Engineer: How does a binder cover a surface where oily leucine and phenylalanine side chains lie among acidic and other polar groups that prefer water? That is the problem at this site on auxin-induced protein 15A from Gossypium, and our binder is a nanobody.

Target sequence: MSYDDEEGLPLDVPKGHFVVYVGENRSRYIVPISFLSRPEFQSLLHQAEEEFGFDHERGLTIPCEEVVFQSLTSMLR

Starting nanobody: QVQLVESGGGLVQAGDSLRLSCAASGRTSSVNYMAWFRQAPGKEREFVAAISSSDGSTYYADSVRGRFTISKDNAKNTVNLRMNSLKSEDTAIYYCAALKIPLPVLLREPELYNYWGQGTQVTVSS

Predicted starting complex, target first:
Amino acid sequence: MSYDDEEGLPLDVPKGHFVVYVGENRSRYIVPISFLSRPEFQSLLHQAEEEFGFDHERGLTIPCEEVVFQSLTSMLR
Amino acid sequence: QVQLVESGGGLVQAGDSLRLSCAASGRTSSVNYMAWFRQAPGKEREFVAAISSSDGSTYYADSVRGRFTISKDNAKNTVNLRMNSLKSEDTAIYYCAALKIPLPVLLREPELYNYWGQGTQVTVSS
Repeated sequence: MSYDDEEGLPLDVPKGHFVVYVGENRSRYIVPISFLSRPEFQSLLHQAEEEFGFDHERGLTIPCEEVVFQSLTSMLR
Repeated sequence: QVQLVESGGGLVQAGDSLRLSCAASGRTSSVNYMAWFRQAPGKEREFVAAISSSDGSTYYADSVRGRFTISKDNAKNTVNLRMNSLKSEDTAIYYCAALKIPLPVLLREPELYNYWGQGTQVTVSS
């Protein structure tokens, strides 16, 4: 739907994936939905909820350092 | 399977109110959130409001907070969106959606929603 439509923004998100933003620079990452079952990733989502609550105005923000996120997600693959 | 059917859309003037309804049927016990999204021409589908099936907590996009109210009727298995003080920028197709994941931080992510209705058009003329 909105992610597969011909919208003005170039959202190239494959099926079975979603977008998160990481760190102070809010760097954009596309992650597979399968990560939602992984305890390590769930921990990051709980941190996001604790820090930002529901108020993710411009997408889901993960408050960890970008290099930590990259290391964690590499391990989950 | 869960089926969702929206109703209540239409053409109204700015400042008017509308009430959308979403009838849910099927295996609704597995659903943790019911939500409304909307999509205007040329825009991404955006989150509007959600309500928790377990405790009735409500969640709103900033653009509608204070004007829209989401509620549910457990006896009729329906979710309603009362839209007050409508503006031309509220013009969109409104979609009802259901999410099985019990994490409210994910409510704004449309690709994570498991079930969707067909949509109902709301047009607000100035």

Analyst: All the structures and effects here are computed predictions, and real binding may differ. Residues are numbered sequentially along each chain, without an antibody numbering scheme.

Engineer: The first candidate is Glu109Ile, in the binder's CDR3 loop. What does the glutamate touch, and what happens?

Analyst: Its contacts are unknown, because the starting nanobody cannot be placed reliably on the target. The predicted effect is positive, and this becomes the parent sequence. Ile109 rests against target Phe18 and Leu60, a hydrophobic patch that probably suits hydrocarbon better than a charge.

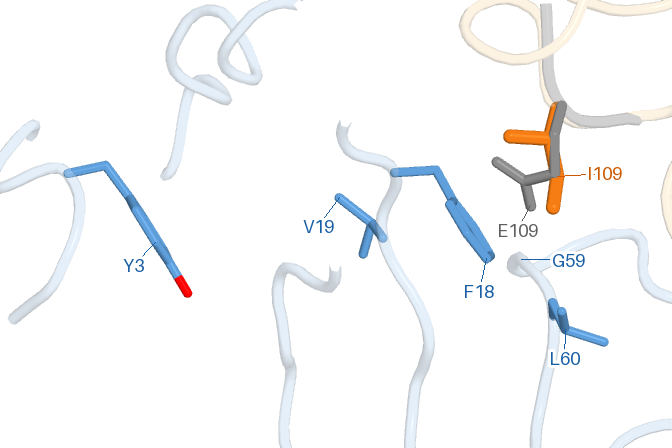
Glu109Ile is shown with the old side chain in gray, the new one in orange, and target residues including Phe18 and Leu60 in blue. Each close-up shows one of several predicted models, with close polar atoms joined by dashes; the discussion ignores those that don't recur across predictions.

Engineer: Binder Leu107, also in CDR3, lies against target Phe54. What about Leu107Tyr?

Analyst: It ranks lower, so leucine stays. Tyrosine keeps that contact and hydrogen bonds to the Phe54 backbone. Binder Val105 gains target Leu45 and Phe54, while binder Phe47 loses Phe54. The rearrangement may cost more than the new bond returns.

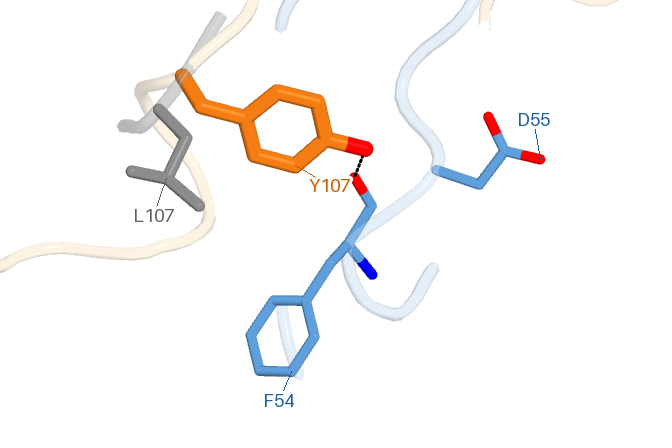
Leu107Tyr is shown beside target Phe54 and Asp55.

Engineer: Arg108Ala removes a CDR3 arginine that touches target Phe54, His56 and Glu57, forming a salt bridge with the last. Does it matter?

Analyst: The ranking is about level, and the parent sequence keeps arginine. Alanine still meets Phe54 and His56, and binder Phe47, Ala61 and Asp62 pick up His56, perhaps offsetting the lost bridge.

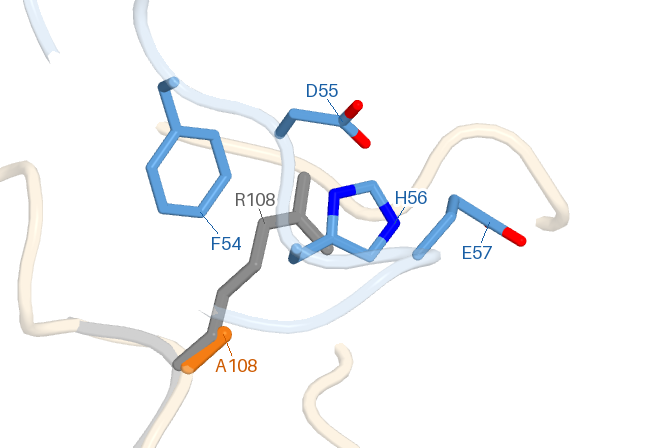
Arg108Ala appears with target Phe54, Asp55, His56 and Glu57.

Engineer: In CDR3, Ile101 only grazes target Leu36. How does Ile101Phe fare?

Analyst: It comes out ahead in the prediction and is carried forward. The ring settles against Leu36, although binder Asp62 loses target Glu57 and binder Arg108 loses target His56. The larger side chain likely closes a gap over nonpolar surface.

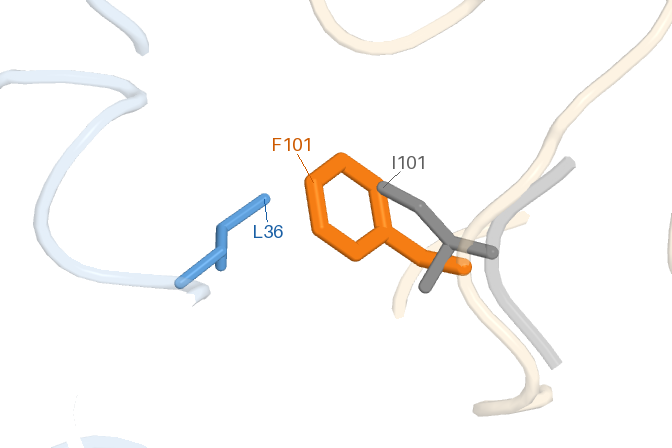
Ile101Phe is drawn next to target Leu36.

Engineer: Over in CDR2, Tyr59 leans on target Phe54. What does Tyr59Met do?

Analyst: The predicted effect is negative, so tyrosine remains. Methionine finds no stable contact here. Binder Phe47 and Leu107 also lose Phe54, though binder Pro104 gains it. In this setting, the tyrosine may help organize the packing around that ring.

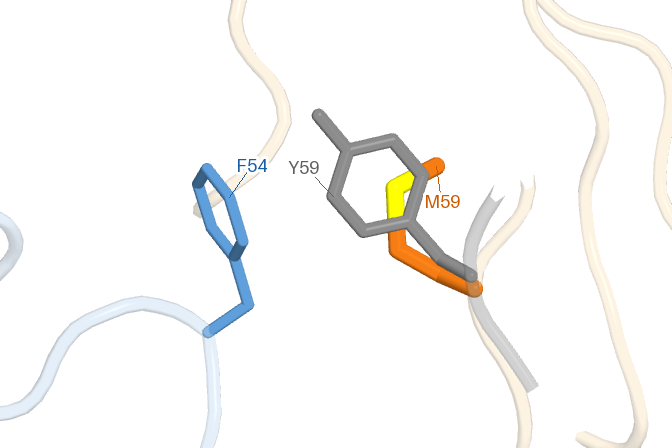
Tyr59Met is shown with target Phe54.

Engineer: Next come Leu103Phe and Val105Tyr together in CDR3. Leu103 touches target Leu45 and His46, while Val105 touches target Ala48, Glu49 and Leu60.

Analyst: This candidate ranks far lower and is dropped. Phe103 meets only target Gln42, and Tyr105 only Glu49. The added bulk may push the loop out of place along the target helix, but this pair alone cannot show which change is responsible.

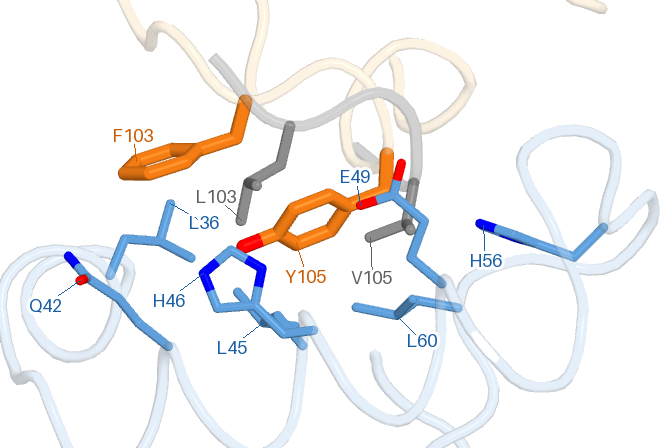
Leu103Phe and Val105Tyr appear among target residues including Gln42, Leu45, His46 and Glu49.

Engineer: Binder Ile109 sits on target Phe18 and Leu60. And with Ile109Gln?

Analyst: The design falls far behind in the prediction, so isoleucine stays. Glutamine merely brushes target Val19 and Leu60, and binder Arg108 loses a hydrogen bond to the backbone of target Phe54. A polar amide seems poorly matched to this oily patch.

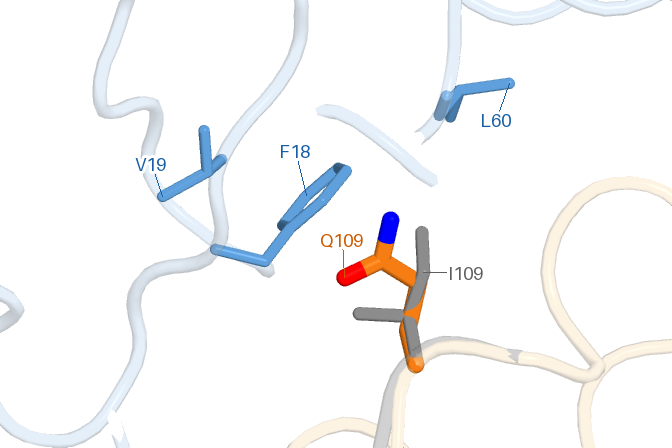
Ile109Gln is drawn with target Phe18, Val19 and Leu60.

Engineer: What about Tyr59Trp with Leu106Ile? Binder Tyr59 contacts target Phe54, and Leu106, in CDR3, spans target Leu36 and Leu45.

Analyst: The predicted effect is roughly neutral, and neither is adopted. Tryptophan holds Phe54, while Ile106 keeps only Leu45, which binder Phe101 now reaches too. The changes could each be harmless, or could cancel out.

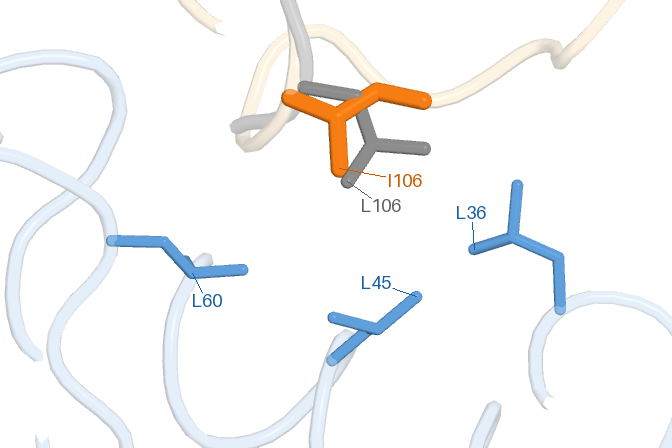
Leu106Ile is shown near target Leu36, Leu45 and Leu60.

Engineer: Ile109Leu swaps the binder residue on target Phe18 and Leu60 for its isomer. How does that compare?

Analyst: It ranks lower and is set aside. Leucine touches the same partners, and binder Glu111 even gains Phe18, so the contacts do not explain the drop. Isoleucine's branching near the backbone may fit better.

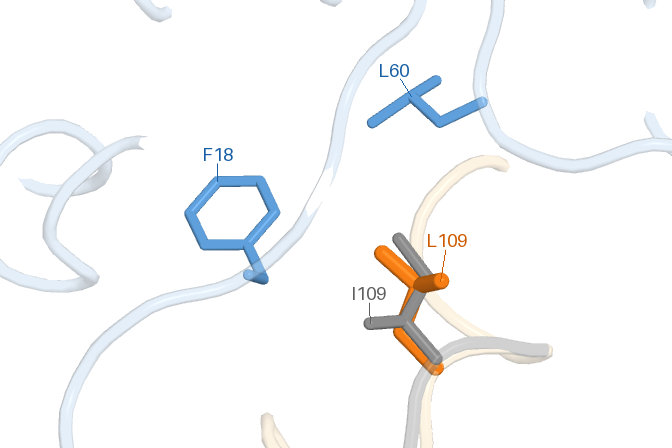
Ile109Leu appears beside target Phe18 and Leu60.

Engineer: CDR3's Leu112 contacts target Phe18, Ile33 and Leu36. What follows from Leu112Val?

Analyst: The prediction hardly moves, and the parent sequence stands. Valine gives up Ile33 but retains Phe18 and Leu36, while binder Asp62 regains target Glu57. A shorter hydrophobic group appears sufficient.

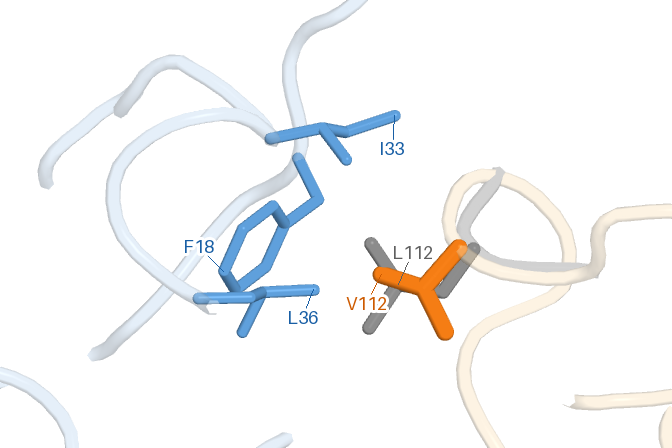
Leu112Val is drawn with target Phe18, Ile33 and Leu36.

Engineer: Binder Leu103 rests on target Leu45 and His46. How does Leu103Ile do?

Analyst: It comes out behind in the prediction and is not kept. Isoleucine holds Leu45 but loses His46, although binder Val105 gains Leu45. Branching closer to the backbone probably shortens its reach along the helix.

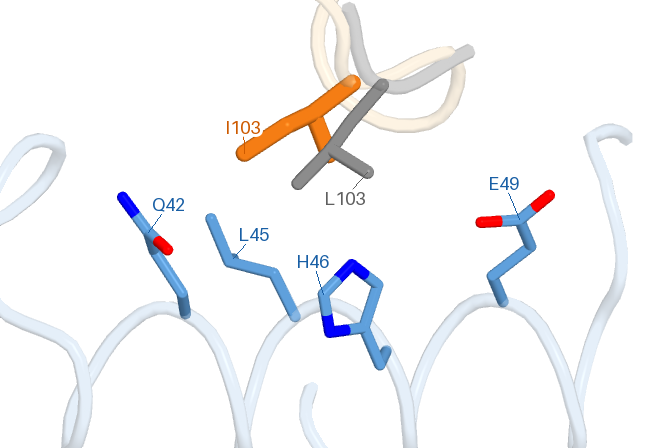
Leu103Ile is shown with target Gln42, Leu45, His46 and Glu49.

Engineer: Glu111, in CDR3, makes only glancing contact with target His17, Phe18 and Ile33. What does Glu111Leu bring?

Analyst: The predicted effect is strongly negative, so glutamate stays. Leucine just skims His17. Such faint contacts hardly explain so large a loss, though glutamate may favor the loop's shape or suit a position exposed to water.

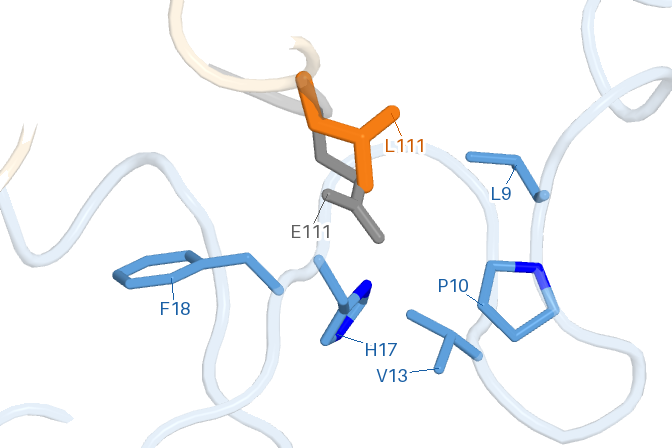
Glu111Leu appears with target Leu9, Pro10, Val13, His17 and Phe18.

Engineer: And Leu106Phe, where the binder's leucine lies across target Leu36 and Leu45?

Analyst: That candidate ranks much lower and is discarded. The nanobody no longer has a dependable predicted position on the target. Since isoleucine is tolerated there alongside Tyr59Trp, the likely trouble is a ring too large for the space.

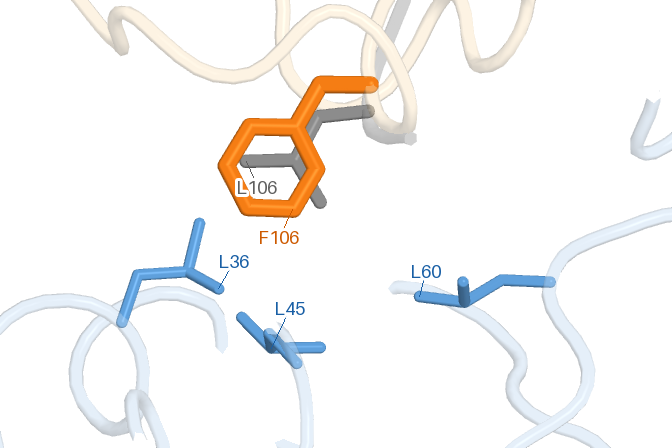
Leu106Phe is drawn with target Leu36, Leu45 and Leu60.

Engineer: What about Leu103Phe alone, replacing the binder leucine on target Leu45 and His46?

Analyst: It ranks higher and joins the parent sequence. Phenylalanine keeps both partners and adds target Gln42, while binder Val105 gains Leu45. The broad ring probably covers more of the helix. This points to Val105Tyr, alone or through crowding with Phe103, as the problem in the earlier pair.

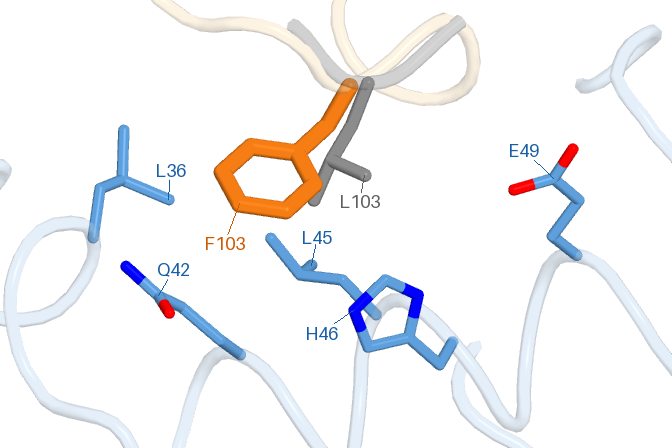
Leu103Phe is shown among target residues including Gln42, Leu45 and His46.

Engineer: Ile109Glu restores the binder's original residue where isoleucine meets target Phe18 and Leu60. What happens in this background?

Analyst: The predicted effect is negative, and isoleucine is retained. Glutamate leaves Phe18 and only grazes target Gly59 and Leu60. The patch still seems to favor a nonpolar partner, even with both new phenylalanines present.

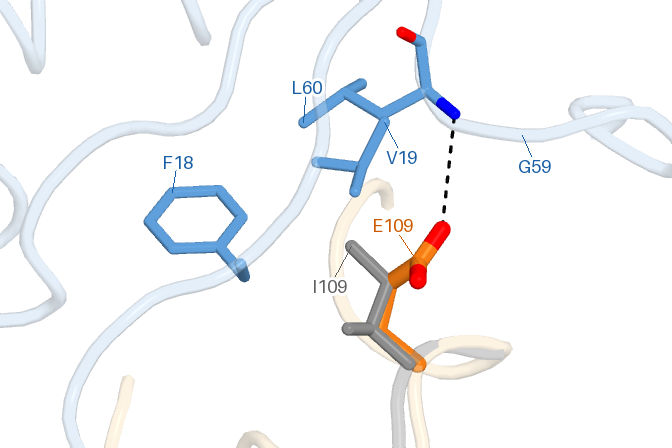
Ile109Glu appears with target Phe18, Val19, Gly59 and Leu60.

Engineer: Now take Tyr59Met with Leu112Val. Binder Tyr59 touches target Phe54, and binder Leu112 touches target Phe18, Ile33 and Leu36.

Analyst: The pair comes out ahead in the prediction, and both are kept. Met59 lies against target Phe54 and Asp55, Val112 holds Phe18 and Leu36, and binder Val105 gains Phe54, though binder Leu106 loses target Leu45. Singly, in the parent sequence without Phe103, Tyr59Met ranks lower and Leu112Val is level. Their combination or Phe103 may shift the fit so that methionine finds a place, but neither change can take the credit alone.

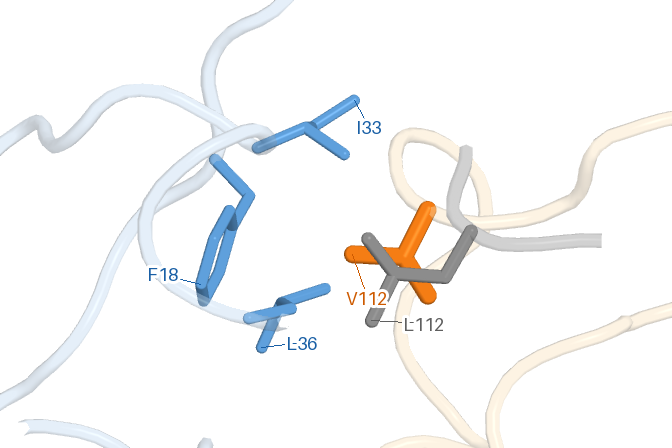
Leu112Val is shown beside target Phe18, Ile33 and Leu36.

Engineer: Which design is best overall?

Analyst: That last candidate, carrying Tyr59Met, Ile101Phe, Leu103Phe, Glu109Ile and Leu112Val. It ranks far higher than the start, and its interface is predicted with confidence.

Final nanobody: QVQLVESGGGLVQAGDSLRLSCAASGRTSSVNYMAWFRQAPGKEREFVAAISSSDGSTMYADSVRGRFTISKDNAKNTVNLRMNSLKSEDTAIYYCAALKFPFPVLLRIPEVYNYWGQGTQVTVSS

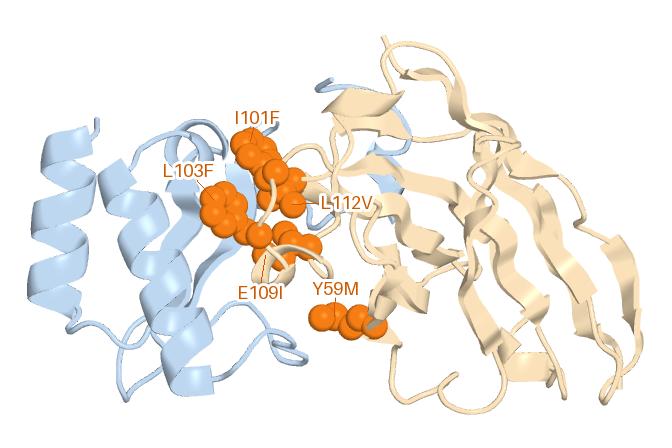
The whole final complex is shown with the target in pale blue, the binder in pale orange, and side chains that differ from the start as orange spheres.

Engineer: So what does this target want from a binder?

Analyst: The predictions favor a largely hydrophobic CDR3 face with closely matched shapes. They prefer isoleucine at binder position 109 against target Phe18 and Leu60, phenylalanine at 101 over target Ile33 and Leu36, and phenylalanine at 103 along target Gln42, Leu45 and His46. Between these, they favor aliphatic side chains: binder Val105 among target Leu45, Glu49, Phe54, His56 and Leu60, and binder Leu106 on target Leu36.

Valine is enough at binder position 112, while the choice at 59, facing target Phe54, depends on the surrounding sequence. Binder Arg108 ends in a salt bridge with target Asp55, though its earlier bridge to Glu57 appears dispensable. Binder Asp62 sits near the like charge of target Glu57, a possible cost that no candidate tests.

On the binder, the predictions argue against glutamate, glutamine or even leucine at 109, isoleucine at 103, and aromatic rings at 106, 107 and probably 105. They also strongly favor keeping Glu111 over leucine, so added hydrophobicity is expected to help only where it fits the target's surface.